A glutamate on a helix of the target, a ubiquitin-like domain-containing protein from Saprospirales, marks this binding site. Beside that helix runs a strand in which further glutamates alternate with nonpolar residues, making a surface that is both acidic and greasy. The binder is a 113-residue nanobody.

Target sequence: MSTNSEVINITVRIMPSGDELEVELPIYSTGREIKEELLTAEVAPRTDPEGQPYVYDLIFKRKNMPIGDNKTLFDLEIENGDTLYLAPRLVPGTF

Starting nanobody: QVQLVESGGGLVQPGRSLRLSCAASGYIISIGENAWYRQAPGKQRELVASISSRDFKIYADSVKGRFTISRDNGKNTVYLQMNSLKPEDTAVYYCNVDSHKYWGQGTQVTVSS

Backbone model:
């Protein structure tokens, strides 16, 4: 480990509302783990108004790229003060 | 039976600090999510801060850099350190454990000159 601390502080912007949260988390957290923690905290809806489940993407604002479920914040060189978007999409095959 | 005892609220001047405590019994706080919510008169209850079993910490933007959530697993207690208090922080503060399942009775925080 090259860091003196294993945590960083980031902003998460919830889409489409635009609400922002400040999150302190381990730099080795994966995209999947981050989404799980955000949904457990109920900061974004799990379902659309018709009751269909959302699938959320995390998007790294500075590089304008998605964060894969198995990628860590360390892998993507995310720094303190960076912003991630939590953005919903519809699950394929649902009506 | 789960019991939550909140303390540390009160009347303070702007710019001052308070530390809220929520002591839990009948539940082990380290295994779940713990949170502080607040509700001002006429407003909806809102998340102030949460801490997960993995120590992910989430803060409302309005308290960024001023409030810190923590816990002491040995005392089975969750804390909210509130620095640089502003009049808009005036609300009843509620302790929550186990992801919205168990709630304290609330403690009043009033920030007024």
């Amino acid at each position: 480990m090259s860091t003196n601390s294993e945590v960083i502080n980031i902003t998460v912007r919830i889409m489409p509302s635009g609400d922002e949260l400040e999150v302190e988390l381990p730099i080795y957290s994966t995209g999947r783990e981050i989404k799980e923690e955000l949904l457990t905290a109920e900061v974004a809806p799990r379902t659309d108004p018709e009751g269909q489940p959302y699938v959320y993407d995390l998007i790294f604002k500075r590089k304008n790229m998605p964060i894969g479920d198995n990628k860590t914040l360390f892998d993507l060189e995310i720094e303190n003060g960076d912003t991630l978007y939590l953005a919903p999409r519809l699950v394929p095959g649902t009506f | 039976q789960v019991q939550l005892v909140e303390s540390g609220g009160g009347l303070v001047q702007p710019g001052r600090s308070l530390r809220l405590s929520c002591a839990a019994s009948g539940y082990i706080i380290s295994i779940g999510e713990n949170a502080w919510y607040r509700q001002a008169p006429g407003k909806q209850r809102e998340l102030v801060a949460s801490i997960s079993s993995r120590d992910f910490k989430i803060y409302a933007d309005s308290v960024k850099g001023r409030f810190t959530i923590s816990r002491d697993n040995g005392k089975n207690t969750v804390y909210l350190q509130m620095n640089s208090l502003k009049p808009e922080d005036t609300a009843v503060y509620y302790c929550n454990v186990d992801s919205h399942k168990y709630w304290g009775q609330g403690t009043q925080v009033t920030v007024s000159s």

Numbering runs sequentially along each chain and follows no antibody scheme. Every structure and change in binding here comes from a computer model's assessment of predicted interfaces, with nothing measured.

The helix glutamate is the target's Glu37. In the starting model, the nanobody's CDR2 lies between it and the strand: binder Arg54 forms salt bridges with target Glu33, Glu36 and Glu37, while binder Lys57 and Tyr59 make backbone hydrogen bonds with target Glu24 and Glu22. Each mutant carries one edit to the nanobody and is compared with the baseline, the best design up to that point.

## Mutant 1: position 56

The edit puts asparagine in place of Phe56, a CDR2 residue whose ring rests against the target's Leu25, Pro26, Ser29, Ile34 and Glu37. This is predicted to destabilize the complex severely, and no reliable binding arrangement emerges. A polar amide is probably a poor cover for this partly nonpolar patch between strand and helix.

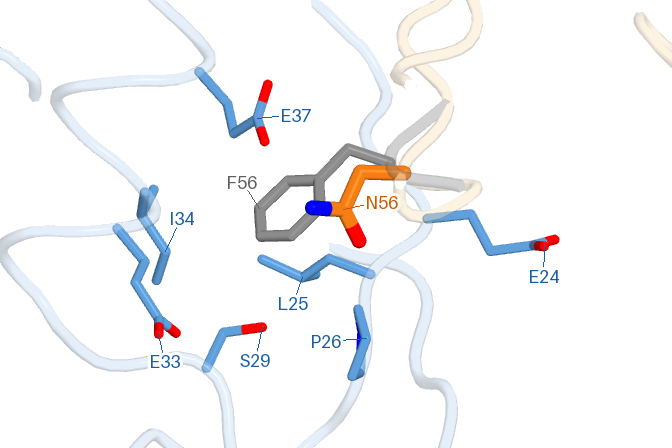
Asparagine in place of Phe56, overlaid on the earlier pose near target Leu25, Pro26, Ile34 and Glu37, with the old side chain gray, the new one orange and the target's residues blue. Throughout, dashed lines are the polar contacts of just the one model drawn; the text follows the consensus of the predictions, so the two can differ.

## Mutant 2: position 59

Glutamate goes in place of Tyr59, the CDR2 residue that pairs its backbone with the target's Glu22. A large destabilization is predicted, with the nanobody's placement left uncertain. Glutamate could make the same backbone bond, so a likely problem is its negative charge beside an already acidic strand.

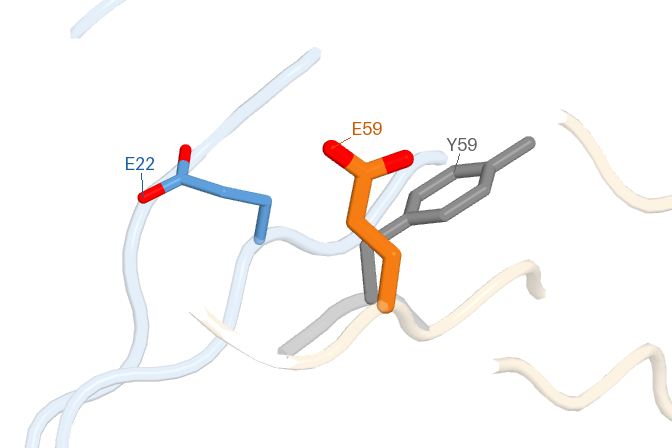
Glutamate in place of Tyr59, with target Glu22.

## Mutant 3: position 58

Here tryptophan stands in place of Ile58, which sits in CDR2 against the target's Leu21 and Val23. The complex is predicted to be far less stable, and the model cannot settle on a pose. The large indole may not fit where the two backbones run so close together.

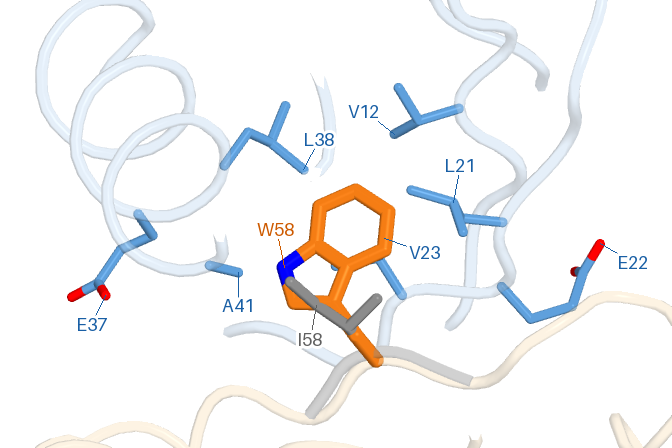
Tryptophan in place of Ile58, overlaid on the earlier pose near target Leu21, Val23 and Leu38.

## Mutant 4: position 52

Ser52 of CDR2 just grazes the target's Glu37, and this mutant has glutamate in its place. The edit is predicted to destabilize the complex greatly, leaving no trustworthy pose. It plausibly forces two negative charges together, in a spot with little room for a longer side chain.

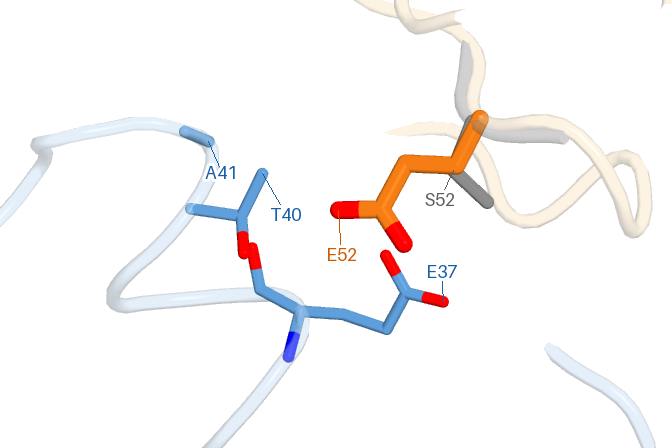
Glutamate in place of Ser52, overlaid on the earlier pose near target Glu37, Thr40 and Ala41.

## Mutant 5: position 58

With asparagine in place of Ile58, a polar group replaces the hydrocarbon that touches target Leu21 and Val23. The prediction is a less stable complex. The nanobody binds in another orientation, where Asn58 has no consistent contact with the target. Since the two residues are of similar size, the loss of nonpolar character is a likely cause.

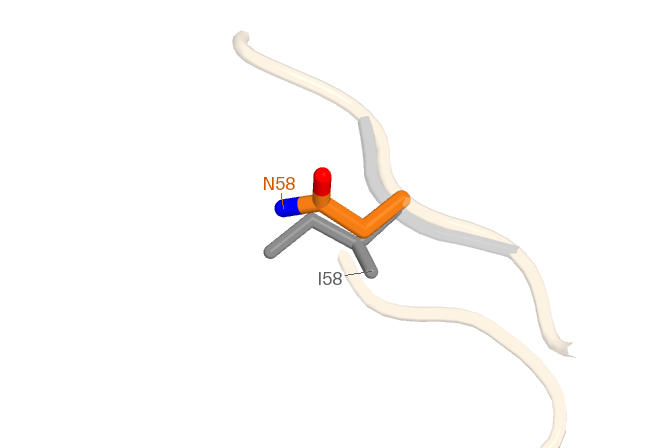
Asparagine in place of Ile58, with the old binder overlaid on the new pose and no target residue close enough to draw.

## Mutant 6: position 59

This mutant has asparagine in place of Tyr59, the backbone partner of target Glu22. It is predicted to destabilize the complex. Asn59 keeps the backbone bond, and the binder's Asp61 gains contact with target Glu20, so the contacts do not explain the loss. Perhaps the tyrosine ring helps hold this stretch of the nanobody in shape.

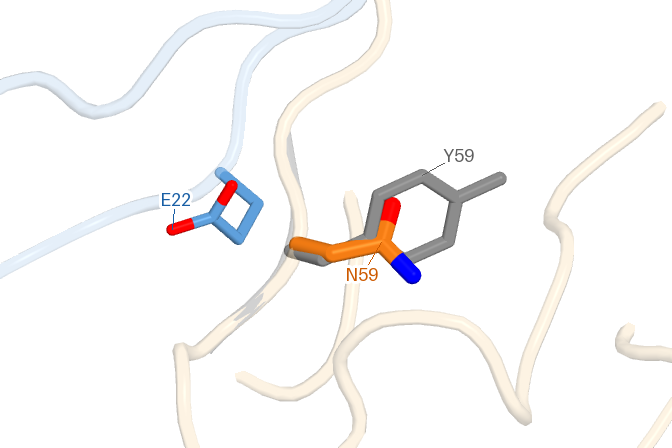
Asparagine in place of Tyr59, with target Glu22.

## Mutant 7: position 58

Histidine in place of Ile58 offers a flat, polar ring to the target's Leu21 and Val23, which the isoleucine touches. Destabilization is the predicted result. The pose changes, and His58 finds no lasting partner on the target. As with asparagine, a polar side chain seems unable to anchor CDR2 on this nonpolar pair.

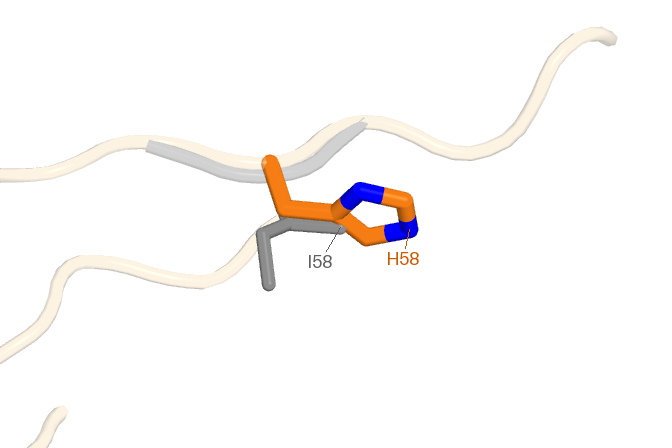
Histidine in place of Ile58, with the old binder overlaid on the new pose and no target residue close enough to draw.

## Mutant 8: position 59

The edit is proline in place of Tyr59, whose main chain hydrogen-bonds to that of target Glu22. The model predicts a sharp drop in stability and gives no dependable pose. Proline lacks an amide hydrogen and restricts the backbone's angles, and either feature could disrupt pairing with a strand.

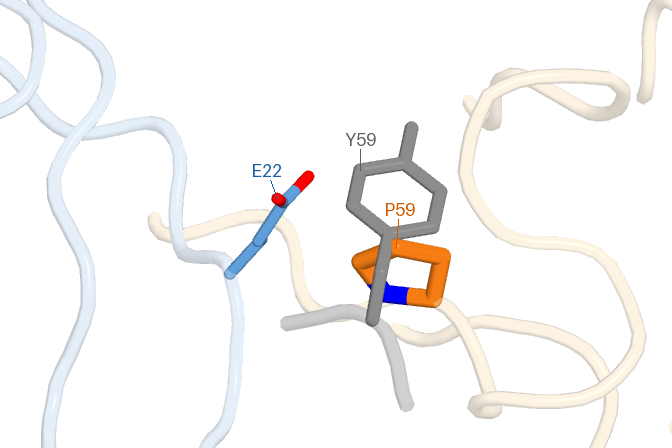
Proline in place of Tyr59, with target Glu22.

## Mutant 9: position 58

Glycine in place of Ile58 removes the side chain that lies on target Leu21 and Val23. This is predicted to destabilize the complex strongly, and no convincing arrangement remains. Glycine probably leaves the nonpolar pair uncovered while making CDR2 more flexible.

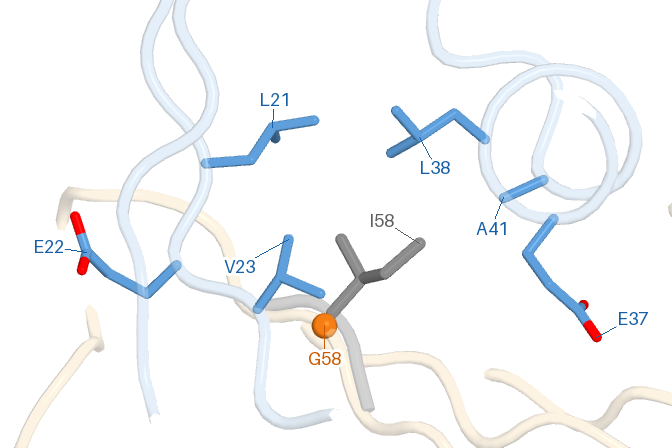
Glycine in place of Ile58, overlaid on the earlier pose near target Leu21, Val23 and Leu38.

## Mutant 10: position 56

Leucine goes in place of Phe56, trading the ring that touches target Leu25, Pro26, Ser29, Ile34 and Glu37 for a branched hydrocarbon. The complex is predicted to lose stability. Leu56 keeps Leu25, Ile34 and Glu37 and adds Val23, but lets go of Pro26 and Ser29. The binder's Ser52 also presses against target Glu37, and its Ile58 reaches target Leu38. Leucine fares better than asparagine, which suggests that nonpolar character matters but does not guarantee a good fit.

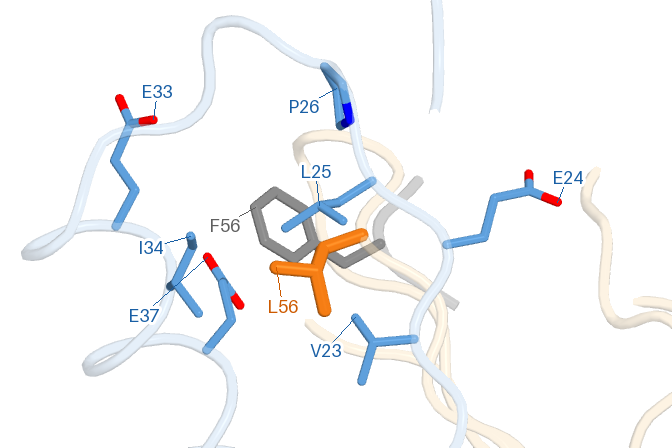
Leucine in place of Phe56, with target Val23, Leu25, Ile34 and Glu37.

## Mutant 11: position 59

This time isoleucine is in place of Tyr59, opposite the backbone of target Glu22. The edit is predicted to destabilize the complex. The backbone bond survives, but the neighbors shift: binder Phe56 exchanges target Pro26 and Ser29 for Val23 and Leu38, and binder Ile58 loses Val23. The side chain at 59 may therefore influence how the rest of CDR2 sits.

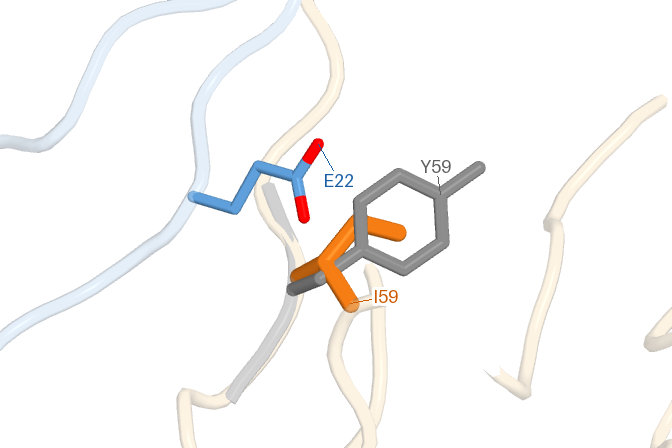
Isoleucine in place of Tyr59, with target Glu22.

## Mutant 12: position 58

Tyrosine in place of Ile58 brings an aromatic ring to the spot that contacts target Leu21 and Val23. A much less stable complex is predicted, with no well-defined pose. Taken with the other edits here, this suggests a snug site that wants a medium-sized, nonpolar side chain.

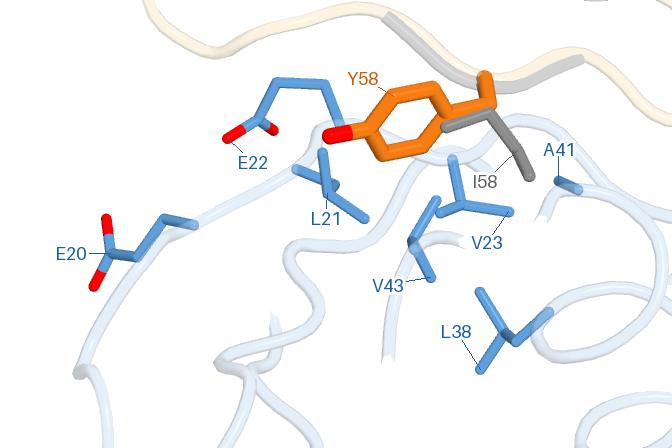
Tyrosine in place of Ile58, overlaid on the earlier pose near target Leu21, Val23, Leu38 and Ala41.

## Mutant 13: position 56

The edit puts valine in place of Phe56, which spans target Leu25, Pro26, Ser29, Ile34 and Glu37. It is predicted to stabilize the complex, and this mutant becomes the baseline. Val56 touches only Leu25 and Glu37, and binder Arg54 loses its salt bridge to target Glu36, so added contact cannot be the explanation. Valine is nonpolar, unlike asparagine, and branches next to the backbone, unlike leucine and phenylalanine. That compact shape favors an extended chain and may help CDR2 lie along the target's strand.

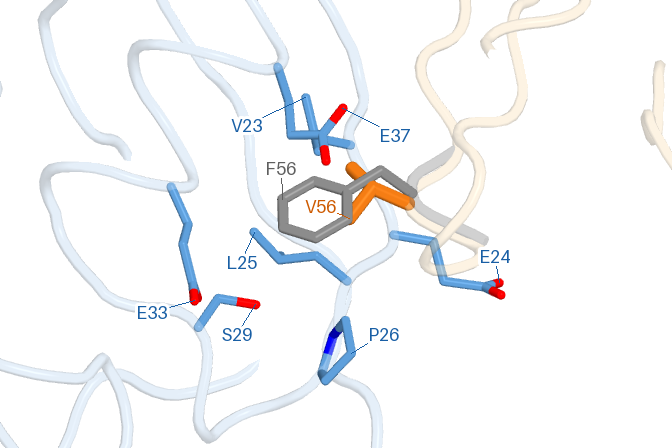
Valine in place of Phe56, with target Val23, Leu25, Pro26 and Glu37.

## Mutant 14: position 31

On the Val56 baseline, aspartate goes in place of Ile31, a CDR1 residue with no consistent target contact. The predicted destabilization is large. Asp31 does not engage the target either, so the contacts offer no explanation. An indirect effect on the loop's shape or the binder's charge is possible.

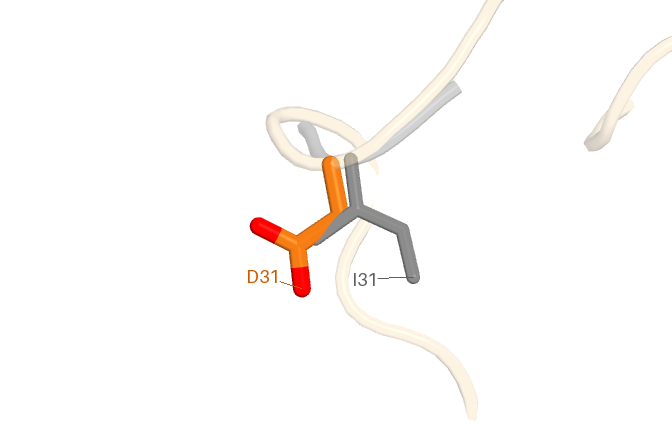
Aspartate in place of Ile31, with no target residue close enough to draw.

## Mutant 15: position 53

This mutant has proline in place of Ser53, which lies in CDR2 without any regular contact with the target. The model predicts a more stable complex, and Pro53 joins Val56 in the baseline. The proline makes no steady contact either. It may stiffen the turn in a shape suited to binding, although the contacts cannot confirm this.

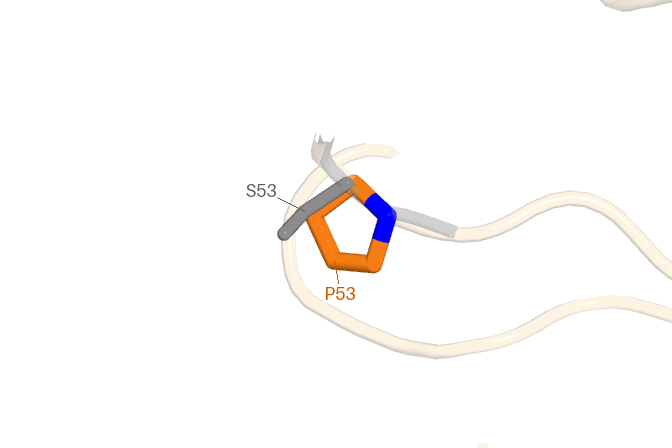
Proline in place of Ser53, with no target residue close enough to draw.

## Mutant 16: position 31

Aspartate in place of Ile31, still out of contact with the target, now comes on the baseline that includes Pro53. Predicted stability is essentially unchanged, and the edit is not kept. Asp31 stays clear of the target, while binder Asp61 gains a backbone hydrogen bond and packing with target Glu20. The same edit was very costly before Pro53, so a firmer CDR2 may make the design more tolerant, though the computation itself may also vary.

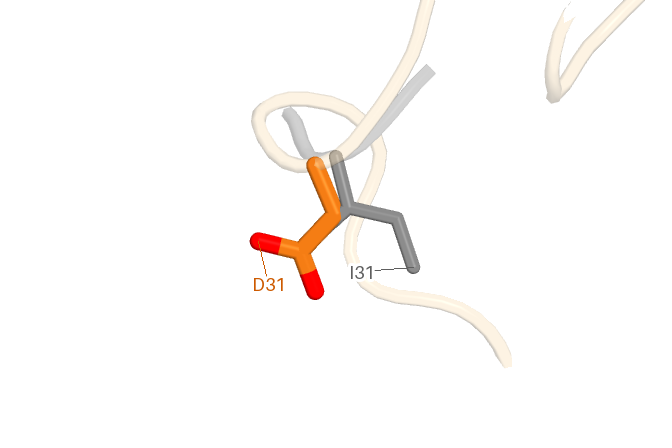
Aspartate in place of Ile31 in the Pro53 design, with no target residue close enough to draw.

## Mutant 17: position 33

Leucine goes in place of the binder's Glu33, a CDR1 residue that in this baseline leans on target Thr40 and Ala41. The edit is predicted to stabilize the complex and is carried forward. Leu33 touches the same two residues, and binder Asp61 comes into contact with target Glu20. Leucine likely suits the methyl groups at this end of the helix, and it also removes a negative charge from beside an acidic surface.

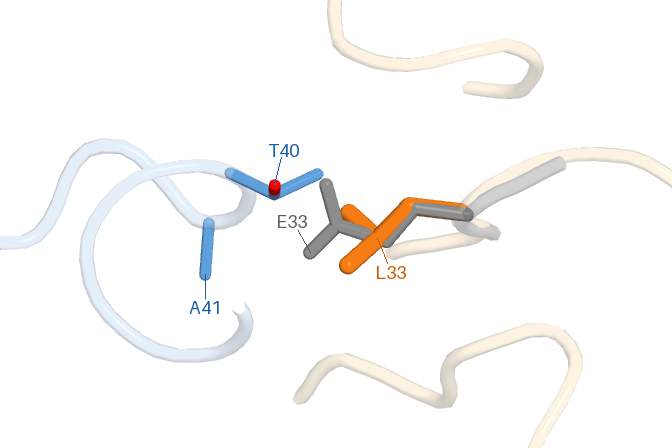
Leucine in place of the binder's Glu33, with target Thr40 and Ala41.

## Mutant 18: position 55

The edit is glutamine in place of Asp55, a CDR2 residue that only brushes target Glu24. It is predicted to leave stability about where it is, so the baseline keeps aspartate. Gln55 makes the same glancing contact. The position is probably too peripheral for the loss of its charge to matter much.

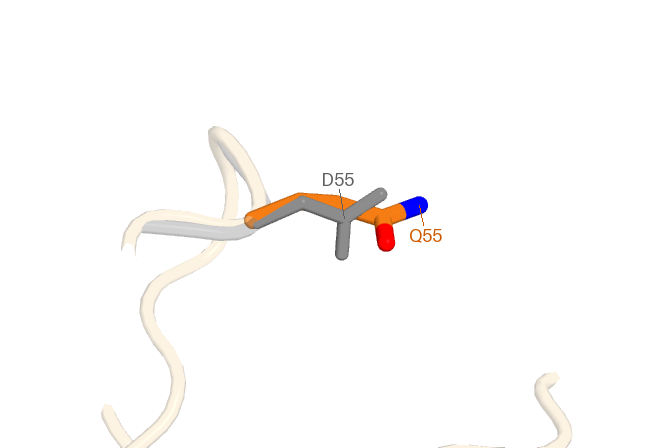
Glutamine in place of Asp55, with no target residue close enough to draw.

## Mutant 19: position 52

Arginine goes in place of Ser52, which in this baseline hydrogen-bonds to target Glu37. The complex is predicted to be heavily destabilized, and the pose becomes unreliable. Arginine's charge complements Glu37, yet it fares badly just as glutamate does. The likely common cause is that a long side chain does not fit where serine's small hydroxyl does.

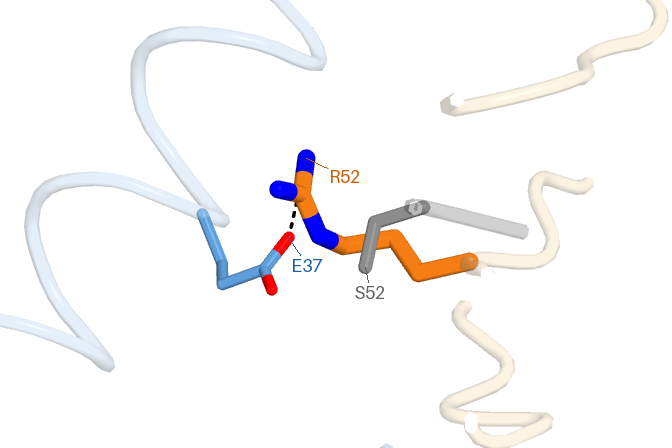
Arginine in place of Ser52, with target Glu37.

## The best design and what the target wants

The best design is mutant 17, which carries Leu33, Pro53 and Val56. It is predicted to form a far more stable complex than the starting nanobody, and its interface is modelled with confidence.

Final sequence: QVQLVESGGGLVQPGRSLRLSCAASGYIISIGLNAWYRQAPGKQRELVASISPRDVKIYADSVKGRFTISRDNGKNTVYLQMNSLKPEDTAVYYCNVDSHKYWGQGTQVTVSS

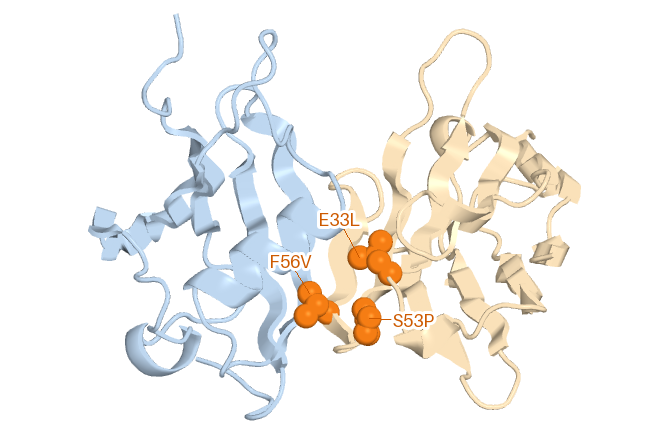
The whole final complex, with the target pale blue, the binder pale orange and the side chains that differ from the start as orange spheres.

The predictions favor a binder that pairs its backbone with the target's strand. Binder Lys57, Tyr59 and Asp61 do this with target Glu24, Glu22 and Glu20, and Lys57 adds a salt bridge to Glu24. Tyrosine is the best of the residues tried at 59, even against others that keep the backbone bond. Alongside, the target's nonpolar residues call for hydrocarbon of the proper shape: isoleucine at 58 on Leu21 and Val23, and compact valine at 56 on Leu25.

On the helix, target Glu37 takes a hydrogen bond from the small Ser52 and a salt bridge from Arg54, with proline favored between them. Target Thr40 and Ala41 prefer leucine to glutamate at binder position 33. CDR3 completes the interface, with Ser99 bonding to the backbone of target Thr40 and His100 to target Glu42, though neither was varied.

The predictions argue against long charged side chains at 52, asparagine or leucine at 56, polar or aromatic residues or glycine at 58, and especially glutamate or proline at 59. Although this target is acidic, fit appears to matter at least as much as complementary charge.